Minibinder variants against peptide-methionine (R)-S-oxide reductase

Target, peptide-methionine (R)-S-oxide reductase: MPDKANISEDRWREILTPEQFQVLRGKGTERAFSGAYWDEHDEGIYRCAGCSEALFSSESKFESGTGWPSFSEVIEEGRVRTEEDHTLGMRRVEVLCANCEGHLGHVFPDGPALGGARYCINSVALALDSDEVSAEE

Starting binder: QNLSLKEVIEILDKFEKELEKNPDDVDKVYELLEFMDYLRGQFGKEDKEFIKKAYNTYKKNKKKFAKEVRKLLKIFLKKVKKLQ

All structures and effects on binding below are a prediction model's estimates, presumably reasonable but never measured.

Trial 1 was Y55L. Relative to the starting parent, it seemed to disfavor predicted complex formation. Tyr55, on binder helix 3, had lain against target Phe33, Trp38, Glu63, Gly65 and Thr66 and hydrogen-bonded to Glu63. The variant could not be placed reliably, but leucine's lack of a polar group for Glu63 was a plausible cause.

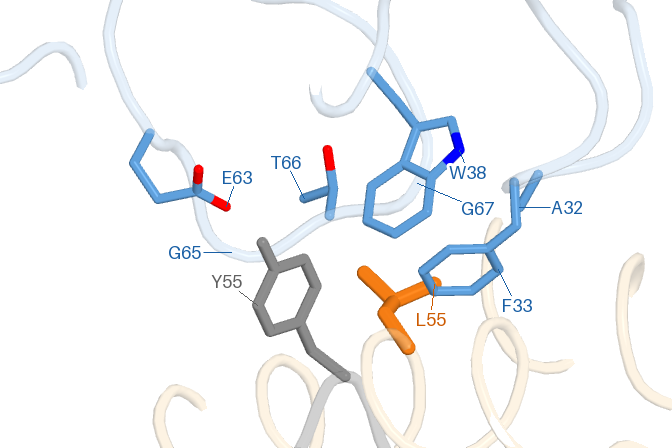
Y55L overlaid on the parent's pose near target Phe33, Trp38 and Glu63, with the old side chain gray, the new one orange and target residues blue. The close-ups each come from a single predicted structure, whose polar contacts are dashed; the text goes by what most predictions agree on, which may be fewer bonds.

Trial 2, Y38D vs. the parent: weaker predicted binding. On binder helix 2, Tyr38 had rested against target Met90, Arg91 and Arg92 and hydrogen-bonded to the Arg91 backbone. Where aspartate would sit was uncertain. Despite the nearby arginines, a carboxylate may have been costly to bury beside Met90.

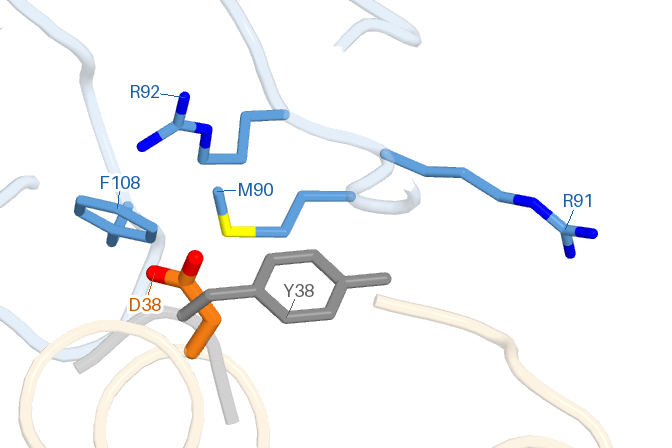
Y38D overlaid on the parent's pose, with target Met90, Arg91 and Arg92.

In trial 3, the V26W/E34Y variant's modelled engagement with the target faded sharply. Binder Val26 had only grazed target Arg31, whereas Glu34 had hydrogen-bonded to target Thr29, touched Met90 and formed a salt bridge with Arg92. Losing that acid seemed the likelier cause, though the mutations were not separated and no dependable pose emerged.

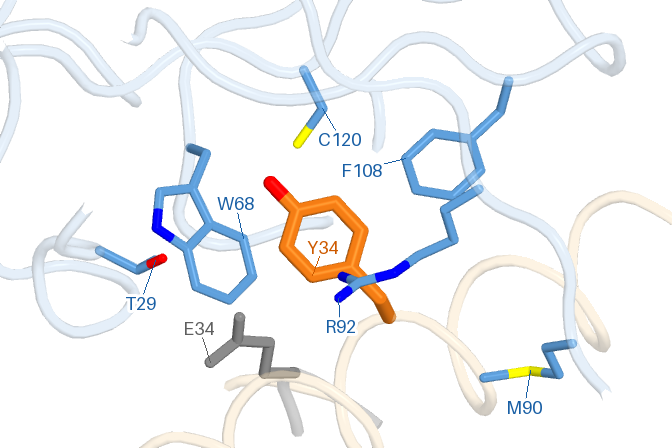
E34Y with target Thr29, Met90 and Arg92.

Trial 4 was Y30I/E34S, which basically pushed predicted binding far downward. Binder Tyr30 had leaned on target Arg31 and Ala32. Isoleucine lacks its broad ring, and serine lacks the reach and charge that had linked binder Glu34 to target Arg92. Either loss could have mattered, and the complex was too uncertain to tell which.

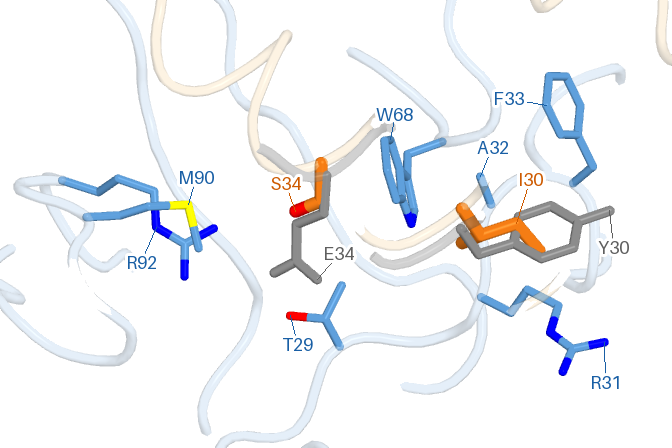
Y30I/E34S overlaid on the parent's pose, with target Thr29, Arg31, Ala32 and Arg92.

Trial 5 evaluated D37T, which badly hurt computed binding. Asp37, on binder helix 2, had sat against target Trp68 and formed a salt bridge with Arg118. The variant's placement was unresolved, but threonine is similar in size and neutral, which suggested that the charge mattered.

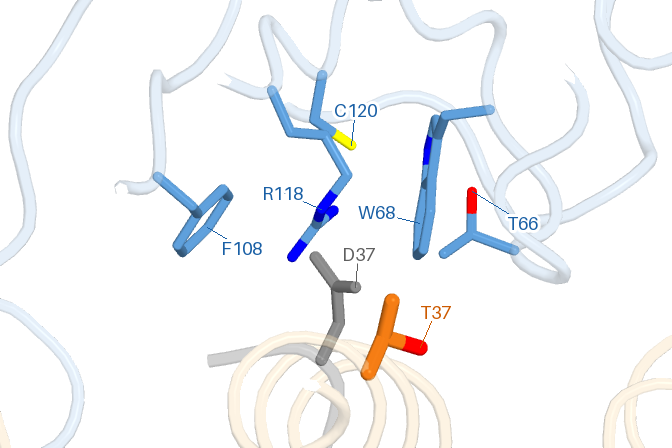
D37T with target Trp68, Phe108 and Arg118.

In trial 6, D37M/Y38E was predicted to strongly disfavor complex formation relative to the parent. Methionine removed the acid that had paired with target Arg118, while glutamate put a charge where the binder's ring had met target Met90. Moving the acid along by one residue apparently did not compensate, although there was no trustworthy geometry to inspect.

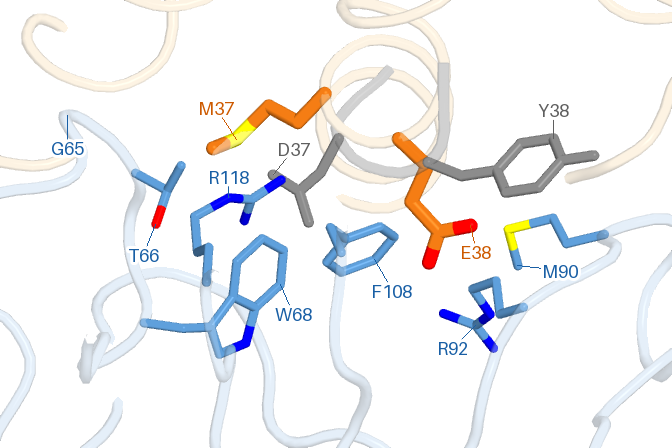
D37M/Y38E overlaid on the parent's pose, with target Trp68, Met90, Arg92 and Arg118.

Trial 7, Y30Q against the parent: weaker in the prediction. Flexible, polar glutamine replaced the ring that had covered target Arg31 and Ala32. The model did not settle on a binding mode, so a preference for a flat aromatic surface here remained an inference.

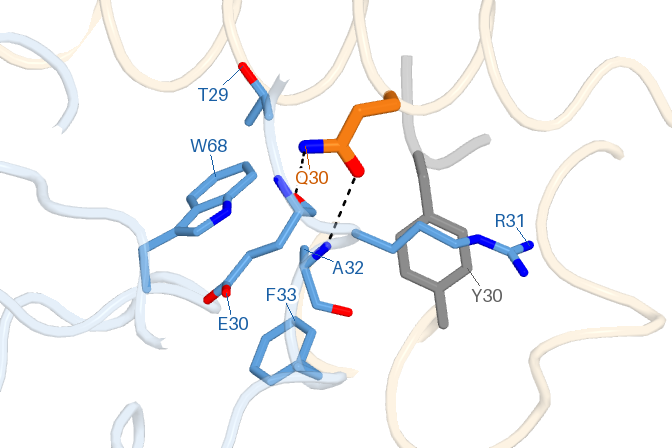
Y30Q with target Arg31, Ala32 and Phe33.

In trial 8, the Q1R/D27Q variant's engagement was predicted to fade. Binder Gln1 had made a backbone hydrogen bond to target Arg91, and binder Asp27 a salt bridge with target Arg31. The mutations added positive charge near one arginine and removed negative charge near the other. Both were plausible penalties, with no reliable structure to distinguish them.

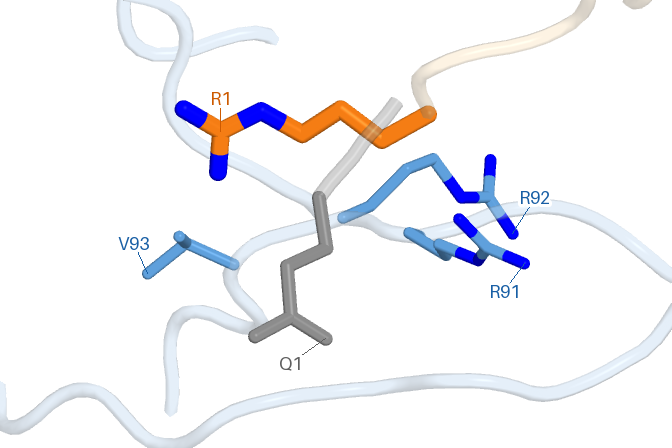
Q1R overlaid on the parent's pose, with target Arg91, Arg92 and Val93.

Trial 9, D37R/R40W, drove modelled binding steeply downward. Binder Arg40 had hydrogen-bonded to the backbone of target Ser64 and paired with Asp110, despite lying near the like-charged Arg118. Tryptophan could not keep that salt bridge, and arginine at binder position 37 reversed the charge facing target Arg118. The pose was uncertain, as was each mutation's share.

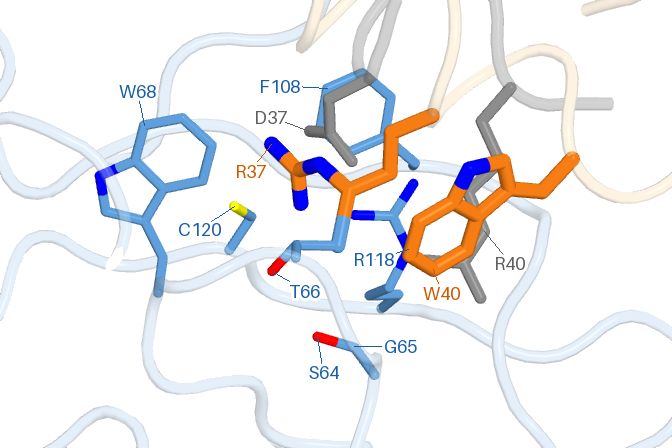
D37R/R40W with target Ser64, Trp68 and Arg118.

Binding was evaluated in trial 10 for Y38S, which neither clearly helped nor hurt in the prediction. Serine still touched target Met90 and hydrogen-bonded to Arg92 in place of the Arg91 backbone. Binder Leu3 gained contact with target Met90 as binder Glu34 lost it. The ring thus appeared dispensable, pointing to charge as the trouble with aspartate here. The starting design remained the parent.

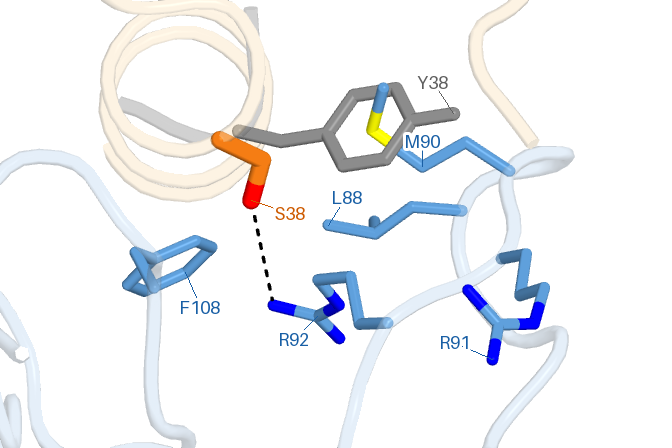
Y38S with target Met90, Arg91 and Arg92.

In trial 11, I51V seemed to leave predicted complex formation about where the parent had it. Ile51, on binder helix 3, had pressed against target Thr66, while the shorter valine only brushed Gly65 and Thr66. Binder Leu3 picked up contact with target Arg91. The packing at position 51 apparently contributed little, and the mutation was not kept.

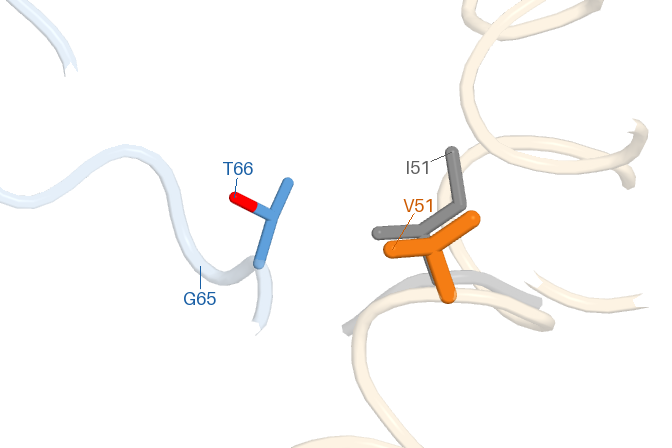
I51V with target Gly65 and Thr66.

Trial 12, F35S vs. the parent: much weaker computed binding. Phe35, on binder helix 2, had rested on target Met90. Aromatic rings pair well with methionine, and a small polar serine probably gave up that hydrophobic contact, though the variant could not be positioned with confidence.

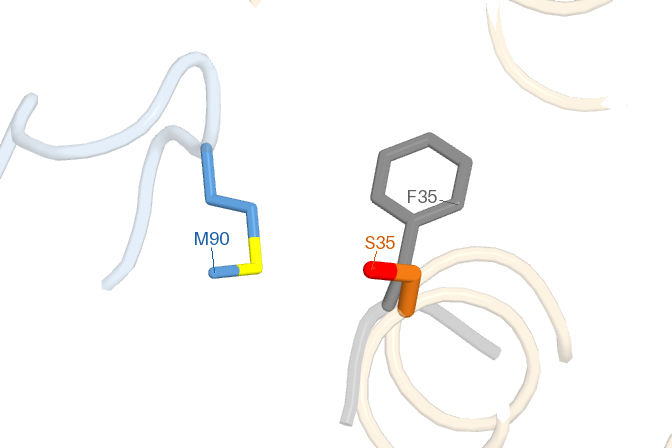
F35S overlaid on the parent's pose, with target Met90.

In trial 13, the I51G/Y55K variant's predicted engagement intensified greatly. Binder Lys55 kept contact with target Phe33 and Trp38 and replaced tyrosine's hydrogen bond to Glu63 with a salt bridge. Binder Gly51 gave up target Thr66 and only skimmed Gly65. Elsewhere, binder Leu33 reached target Ala32, and binder Asp37 reached target Thr66. Binder Glu34 lost target Met90, and binder Tyr38 lost its packing and hydrogen bond with target Arg91.

Unlike leucine, lysine offered both a hydrocarbon stem for the rings and a charged tip for the acid. Reduced bulk may also have let helix 2 settle differently, but neither mutation was tested alone. The double mutant became the parent.

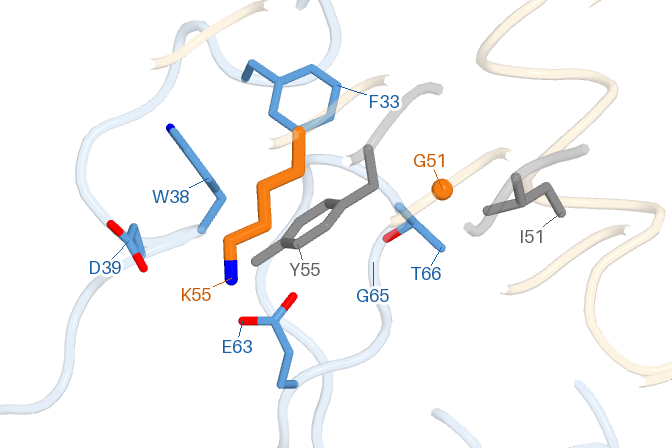
I51G/Y55K with target Phe33, Trp38, Glu63 and Gly65.

Trial 14 was D47F, which basically moved expected binding upward. Neither side chain at this helix 3 position held a steady target contact, although binder Gly41 gained a backbone hydrogen bond to target Asp110. Direct contacts did not explain the gain, which may have come from a small shift in the helices. D47F was carried forward.

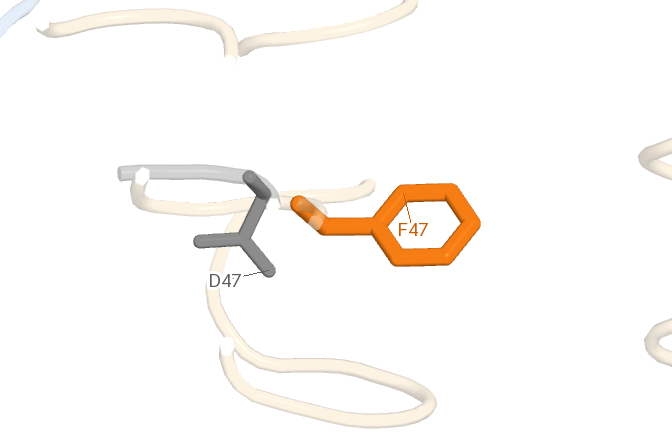
D47F, with no target residue close enough to draw.

Trial 15 evaluated A66N, which helped predicted binding. Position 66, on binder helix 4, had no lasting contact with the target before or after. Elsewhere, binder Gln1 gained a hydrogen bond to target Arg91, and binder Leu33 and Phe47 came against target Phe33 and Gly65, respectively. The effect was presumably indirect, and A66N joined the parent.

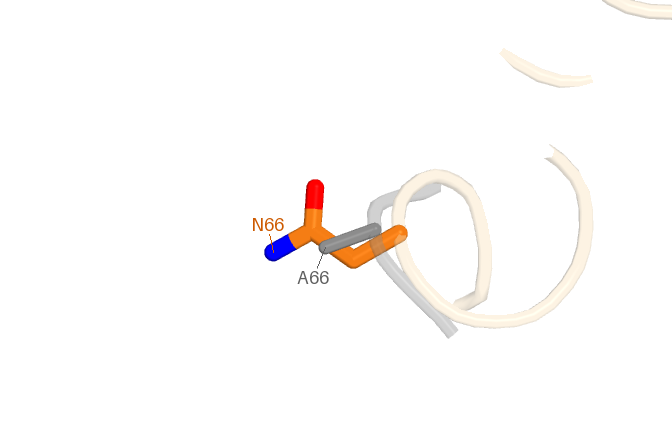
A66N, with no target residue near enough to show.

In trial 16, F65V seemed to strongly disfavor modelled complex formation relative to the parent. Phe65, on binder helix 4, had met the ring of target Phe33. Valine was probably too short to span that gap, though no reliable pose was available to check. The mutation was dropped.

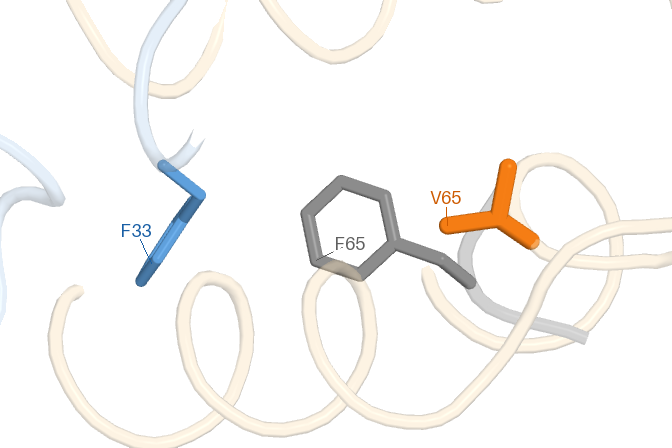
F65V overlaid on the parent's pose, with target Phe33.

The best design came from trial 15, carried D47F/I51G/Y55K/A66N, and was predicted to bind far better than the start, with a confidently modelled interface.

Final binder: QNLSLKEVIEILDKFEKELEKNPDDVDKVYELLEFMDYLRGQFGKEFKEFGKKAKNTYKKNKKKFNKEVRKLLKIFLKKVKKLQ

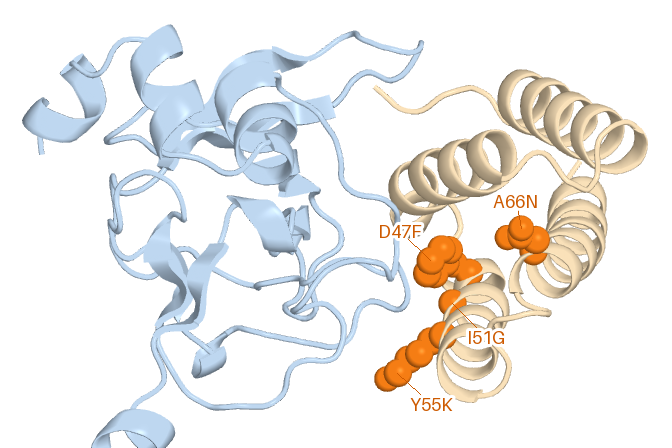
The whole final complex, with the target pale blue, the binder pale orange and the side chains that differ from the start as orange spheres.

Overall, the predictions favored acids on binder helix 2 facing the target's arginines: Asp37 with Arg118, Glu34 with Arg92, and Asp27 with Arg31. Only Asp37 was tested alone. They also favored aromatic rings at binder positions 30, 35 and 65, against target Arg31 and Ala32, Met90, and Phe33, respectively. In the best model, binder Arg40, Lys55 and Lys59 paired with target Asp110, Glu63 and Asp39, while binder Tyr58 covered target Phe33 and Trp38, though positions 58 and 59 were never varied.

On the binder, the predictions preferred Gly51 and Lys55 as a pair, along with Phe47 and Asn66, whose benefits appeared indirect. Position 38 accepted either tyrosine or serine, both neutral and able to hydrogen-bond. The predictions argued against removing the helix 2 acids, placing an acid at 38, putting leucine at 55, or trading the rings at 30, 35 and 65 for smaller side chains.